# Designing a minibinder against a GNAT acetyltransferase

The surface this binder covers is a patch of helices, strands and loops, with exposed arginines beside hydrophobic side chains. It belongs to the target, a GNAT family acetyltransferase from Hyphomicrobiales.

Target sequence: MSADITIRKAEADHAREVEACARAAYEKFVPLIGREPAPMVADFARQIARGIVEIAVDPAGRVAGFMVRYPRGAHLHIENLAIHPAFQGQGLGTRLLRRAEDTARELGLTTLELYTNAKMSEALAFYPARGFVEIDRRWEAGFDRVYFRKDLPDRTS

Starting 67-residue binder: MTSEEIKKELLKLIEEYGVEEEDYYPKLMFLRKKGVSAERVAEMGKFLYENKEEVKKNPELLDKFIE

Predicted starting complex, target first:
């Protein structure tokens, strides 16, 4: 199933499908948070133009998931990781994370960092299972945010 | 490309796209494609992050990472 899915750089003509994927993935959190979360309503066309979006696409060209990531000081920041509900349960989030680790190493970075809303319980389980550790919790912009970090092992050693 | 040509192209990218976190990923990948080591690119990215306002005023501060 996920073996038929490829991960590649998003292009301008993917912007609508990335937006649709984000809305489908995040809509269940709107009642819990009381508003649309920022990753649901980002300017994806702009992010794609900046080269910071990777997509997981099936053979039919449907966007099954995506990640927005870019360097921030000494770490790679993961701003958004979303899997379309129709494609969940196939390990795509892990595959996108592995691509992010490769990107970080390509840029000479040794850590990945992100934050998520404390009410996103699936994310709170997902990242520790993949080697992230909680490093902080903050009340910011009306949200209870949980910060995660993963230090990358030295692969050149 | 020569070091001077790389510096010229990097200056153009900074003038067109700016120095915010989302904006400098293409600049770092540009340097990687031109053979600048991952270590040097990481040093440059950290410098940009810590010195955004200074680099906006004087993008030539990045030249040392290309030498």

Nothing here is measured in a lab: structures and outcomes alike are computed. Each mutant of the binder is compared with the parent sequence, the best design so far.

## Mutant 1

Ala42, in helix 3, rests against target Gly108. What is the predicted consequence of Ala42 to Ile for target engagement?

Result: Probably much weaker engagement. The model cannot place the mutant reliably, perhaps because branched Ile crowds the target's backbone.

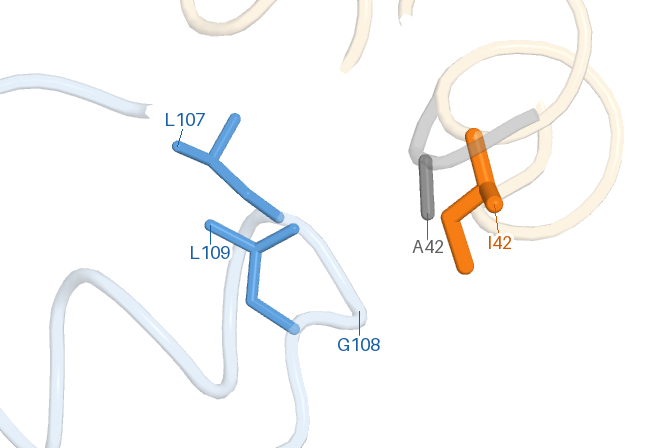
Ala42 to Ile near target Leu107, Gly108 and Leu109, with the old side chain gray, the new orange and target residues blue. Each close-up shows one of several predicted models, with close polar atoms joined by dashes; the text goes by what most predictions agree on, which may be fewer bonds.

## Mutant 2

In helix 2, Glu22 pairs with target Arg46 and touches Ile52 and Tyr70, Tyr24 contacts target Pro71, and Met29 lies on target Glu106 and Leu107. Are Glu22 to Phe, Tyr24 to Glu and Met29 to Lys together positive, negative or null for predicted affinity?

Result: Strongly negative, most likely. No dependable complex emerges. Losing the salt bridge may contribute, but the effects cannot be separated.

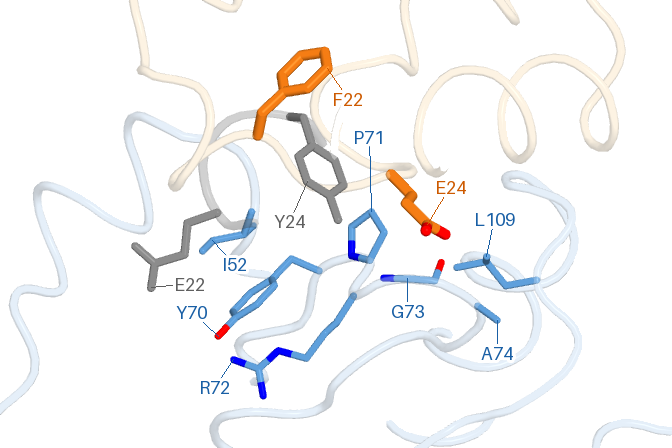
Glu22 to Phe and Tyr24 to Glu, overlaid on the parent pose near target Ile52, Tyr70 and Pro71.

## Mutant 3

Glu22 pairs with target Arg46. In helix 3, Ala38 grazes target Arg105 through Gly108, and Tyr49 contacts target Arg72 and Gly73. True or false: with Glu22 to Arg, Ala38 to Asn and Tyr49 to His, predicted binding falls?

Result: True, it falls sharply. The pose becomes uncertain. Repulsion between the new arginine and target Arg46 is one possible cause.

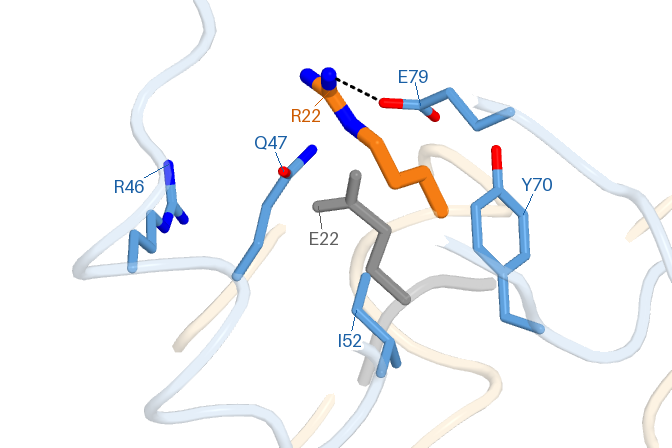
Glu22 to Arg near target Arg46, Ile52, Tyr70 and Glu79.

## Mutant 4

In helix 2, Asp23 forms salt bridges with target Arg46 and Arg50, and Pro26 brushes that same Arg50. Tyr49 meets target Arg72 and Gly73. Do Asp23 to Asn, Pro26 to Tyr and Tyr49 to Glu leave less predicted affinity?

Result: Yes, far less. The binder has no convincing placement. Neutral Asn cannot form salt bridges, though any of these mutations could be responsible.

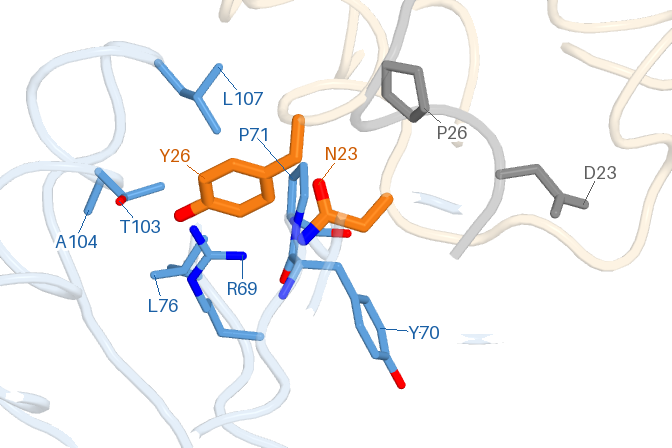
Pro26 to Tyr and Asp23 to Asn, overlaid on the parent pose near target Arg69, Tyr70 and Pro71.

## Mutant 5

Met29 lies against target Glu106 and Leu107. What is the expected consequence of Met29 to Phe?

Result: Probably weaker engagement. The docking is unreliable, and a rigid ring may fit less easily than flexible Met.

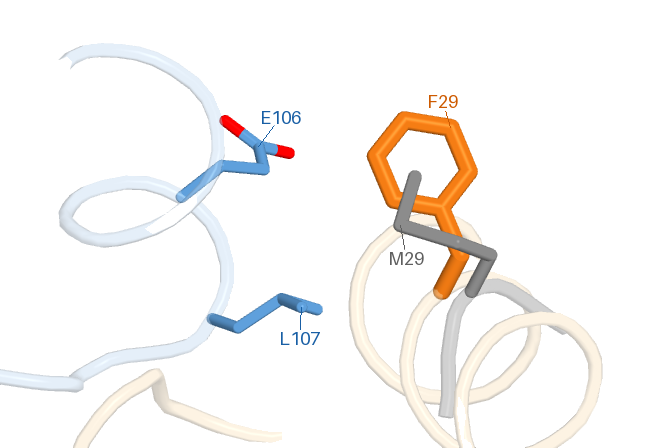
Met29 to Phe beside target Glu106 and Leu107.

## Mutant 6

Pro26 only skims target Arg50. Is Pro26 to Gly positive, negative or null for predicted affinity?

Result: Strongly negative, most likely. The model settles on no trustworthy pose. So light a contact hardly explains this, and proline's rigidity may be what matters.

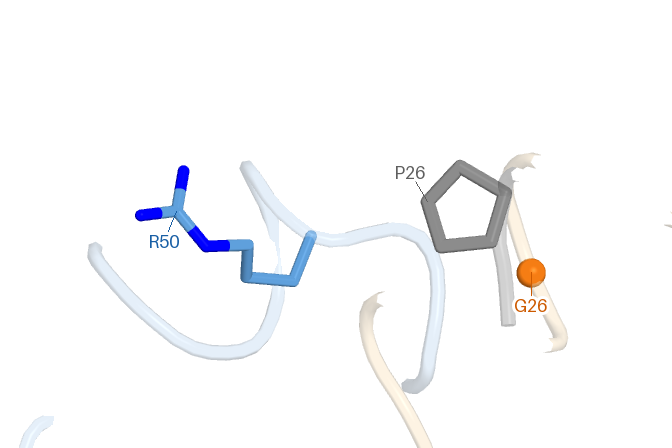
Pro26 to Gly, overlaid on the parent pose near target Arg50.

## Mutant 7

Tyr17, in helix 1, brushes target Arg50. Met29 contacts target Glu106 and Leu107, which Ala38 grazes. True or false: with Tyr17 to Ile, Met29 to Tyr and Ala38 to Val, predicted binding falls?

Result: True, and by a lot. The arrangement is again uncertain. A ring at binder position 29 may fit poorly, as with Phe, but it is not tested alone here.

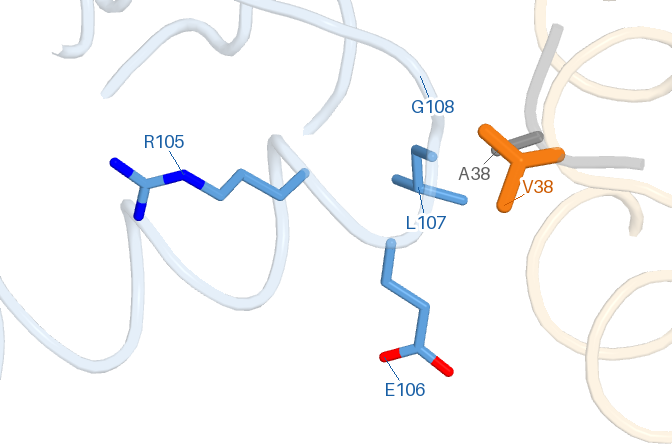
Ala38 to Val near target Arg105, Glu106, Leu107 and Gly108.

## Mutant 8

Asp63, in helix 4, has no lasting contact with the target. Does Asp63 to Phe leave less predicted affinity?

Result: No, the mutant is expected to hold more, and it becomes the parent sequence. Phe63 also stays off the target, while binder Pro26 now packs against target Arg50. The benefit is presumably indirect, perhaps through the binder's own packing.

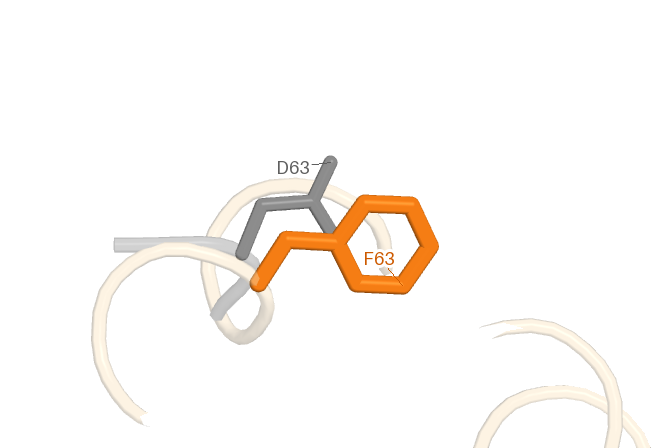
Asp63 to Phe, with no target residue near enough to draw.

## Mutant 9

Glu43, in helix 3, makes no regular target contact. What is the predicted consequence of Glu43 to Leu?

Result: Probably much weaker engagement. Leu43 stays clear too. Binder Tyr25 gains a hydrogen bond to target Arg69, and binder Glu22 loses one to target Gln47. These shifts do not explain so large a drop.

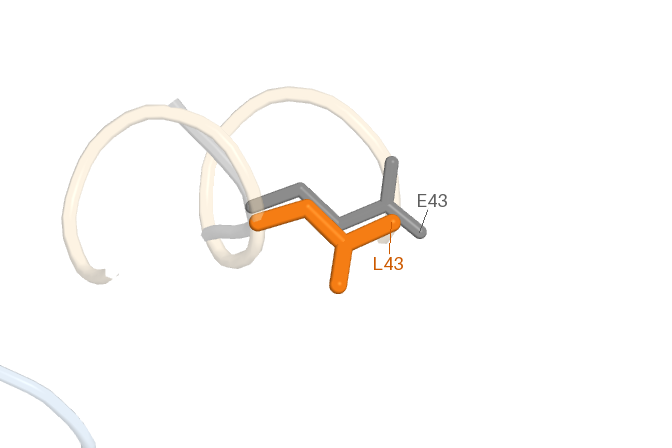
Glu43 to Leu, with no target residue within drawing range.

## Mutant 10

Glu21, in helix 2, contacts target Tyr70 and forms a salt bridge with Arg72. Loop residue Glu20 and helix 2 residue Lys27 lack steady target contacts. Are Glu20 to Asp, Glu21 to Asp and Lys27 to Phe positive, negative or null for predicted affinity?

Result: Strongly positive, most likely, and all three carry forward. Asp21 keeps the salt bridge and the Tyr70 contact, while Asp20 and Phe27 remain off the target. Binder Tyr17 gains a backbone hydrogen bond with target Arg50, Tyr24 bonds to target Pro71's backbone, and Leu28 reaches target Leu107. Helix 2 may sit better, though no single mutation can be credited.

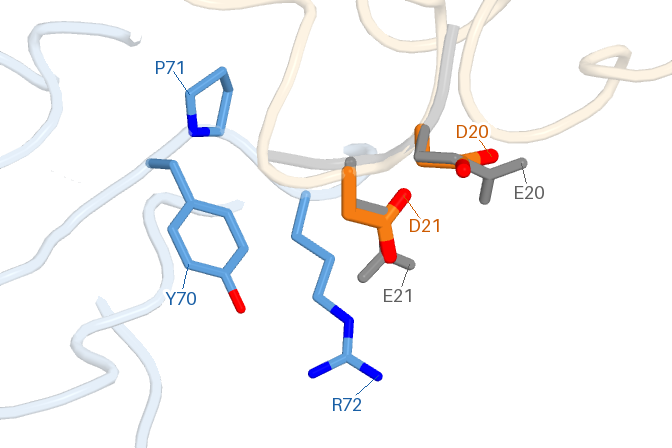
Glu21 to Asp and Glu20 to Asp near target Tyr70, Pro71 and Arg72.

## Mutant 11

Met29 covers target Glu106 and Leu107. True or false: with Met29 to Ala, predicted binding falls?

Result: True, the model has it binding less well. Ala29 loses steady contact, binder Tyr25 leaves target Thr103, and binder Leu28 leaves target Leu107. Given the Phe result, this position seems to need both reach and flexibility.

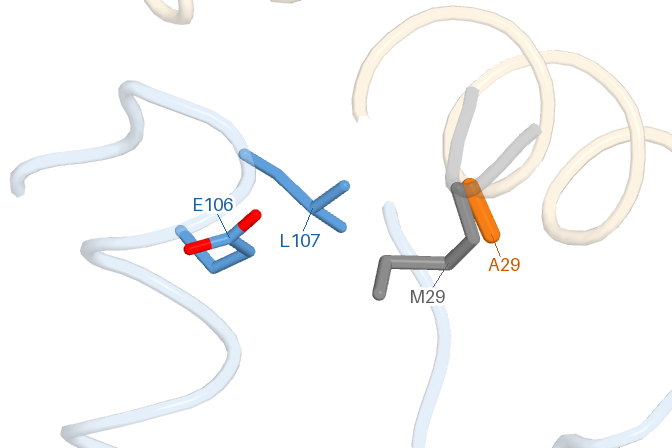
Met29 to Ala beside target Glu106 and Leu107.

## Mutant 12

Val41, in helix 3, touches target Leu107. Does Val41 to Met leave less predicted affinity?

Result: Yes, much less. No credible pose is found, possibly because the longer side chain crowds the interface.

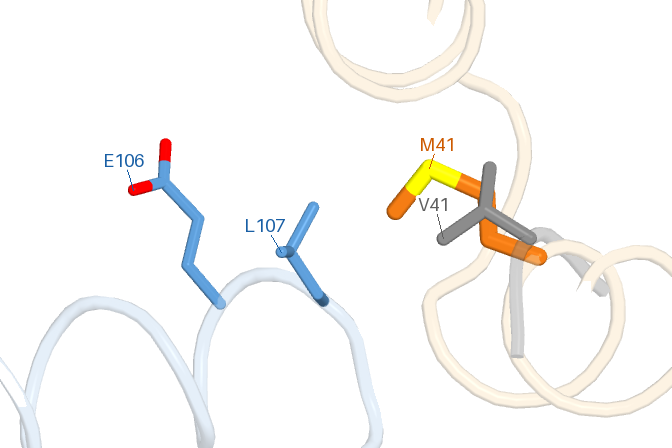
Val41 to Met near target Glu106 and Leu107.

## Mutant 13

Tyr24 rests on target Pro71 and hydrogen-bonds to its backbone. What is the predicted consequence of Tyr24 to Gln?

Result: Probably stronger engagement, so Gln24 joins the parent sequence. It only grazes Pro71. The binder also loses contacts from Glu22 to target Gln47, Tyr25 to target Thr103 and Leu28 to target Leu107. The contacts do not account for the gain.

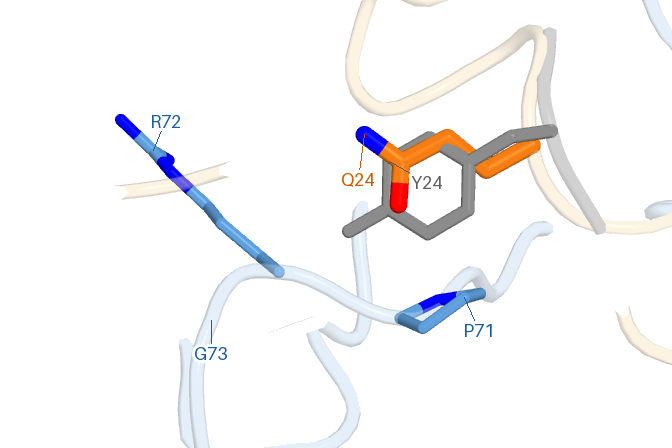
Tyr24 to Gln near target Pro71, Arg72 and Gly73.

## Mutant 14

Asp23 bridges target Arg46 and Arg50. Is Asp23 to Arg positive, negative or null for predicted affinity?

Result: Strongly negative, most likely. Arg23 lies against target Arg50, bringing like charges together. Binder Glu22 loses its salt bridge and Tyr17 its hold on Arg50, although Glu22 now touches Arg50 and binder Tyr25 regains target Thr103. The arginine pair appears to need an acidic partner.

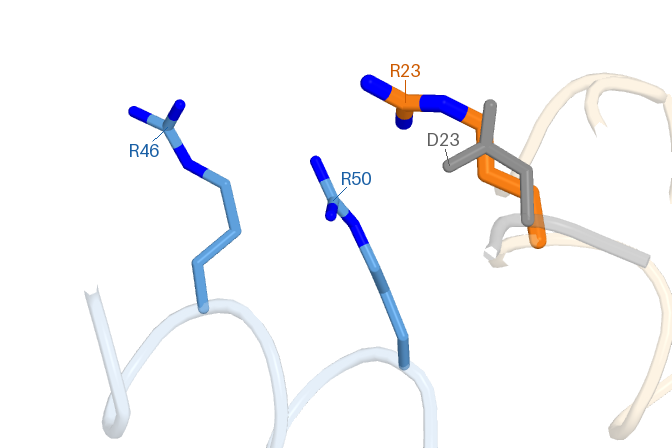
Asp23 to Arg beside target Arg46 and Arg50.

## Mutant 15

Glu22 pairs with target Arg46, Tyr25 in helix 2 covers target Gly51, Ile52 and Leu107, and Tyr49 meets target Arg72 and Gly73. True or false: with Glu22 to Thr, Tyr25 to Leu and Tyr49 to Leu, predicted binding falls?

Result: True, it is modelled to bind less well. Thr22 hydrogen-bonds to target Arg50, Leu25 touches target Ile52 and Pro71, and Leu49 keeps only target Gly73. Binder Arg32 gains a salt bridge with target Glu106, but target Arg46 loses those from binder positions 22 and 23, which may outweigh the gains.

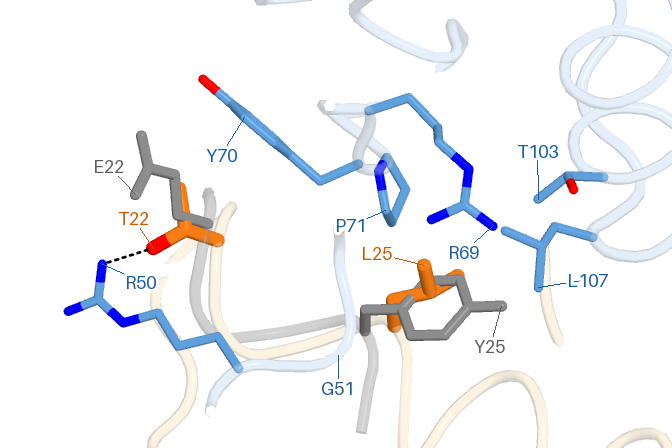
Tyr25 to Leu and Glu22 to Thr near target Arg50, Gly51, Tyr70 and Pro71.

## Mutant 16

Tyr17 and Pro26 both contact target Arg50, Tyr17 also through a backbone hydrogen bond. Tyr25 covers target Gly51, Ile52 and Leu107. Do Tyr17 to Glu, Tyr25 to Trp and Pro26 to Ile leave less predicted affinity?

Result: Yes, far less. Trp25 bonds to target Gly51's backbone and extends to Arg69 and Thr103, and Ile26 still touches target Arg50. However, Glu17 loses contact and binder Asp23 parts from target Arg46. A looser grip on the arginines is a plausible cause, with no mutation singled out.

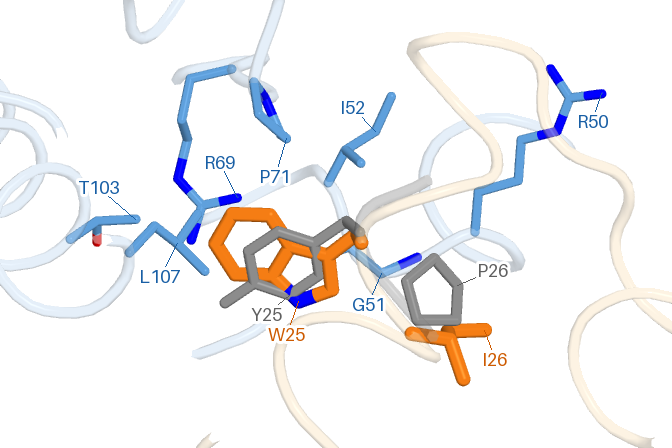
Tyr25 to Trp and Pro26 to Ile near target Arg50, Gly51, Ile52 and Leu107.

## What this target wants

Mutant 13 is the best design, with a confidently modelled interface and much stronger predicted binding than the start. It carries Glu20 to Asp, Glu21 to Asp, Tyr24 to Gln, Lys27 to Phe and Asp63 to Phe.

Final sequence: MTSEEIKKELLKLIEEYGVDDEDQYPFLMFLRKKGVSAERVAEMGKFLYENKEEVKKNPELLFKFIE

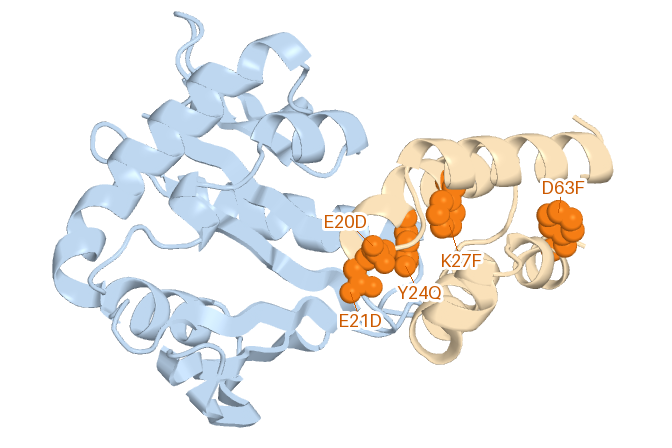
The final complex, with the target pale blue, the binder pale orange and side chains changed from the start as orange spheres.

The predictions favor acidic residues on helix 2 facing the target's arginines: Asp21 for Arg72, Glu22 for Arg46, and Asp23 for Arg46 and Arg50. Alongside them, they favor binder Tyr25 over target Ile52 and Leu107, rigid Pro26 by target Arg50, and flexible Met29 on target Glu106 and Leu107. Binder Tyr17 and Tyr49 flank these contacts, though neither they nor Tyr25 are tested alone. Gln suits position 24 better than Tyr, and positions off the interface can help, as Phe63 does, or hurt, as Leu43 does.

The predictions argue against positive charge facing the arginines, a ring or a short side chain at binder position 29, and added bulk at Val41 or Ala42.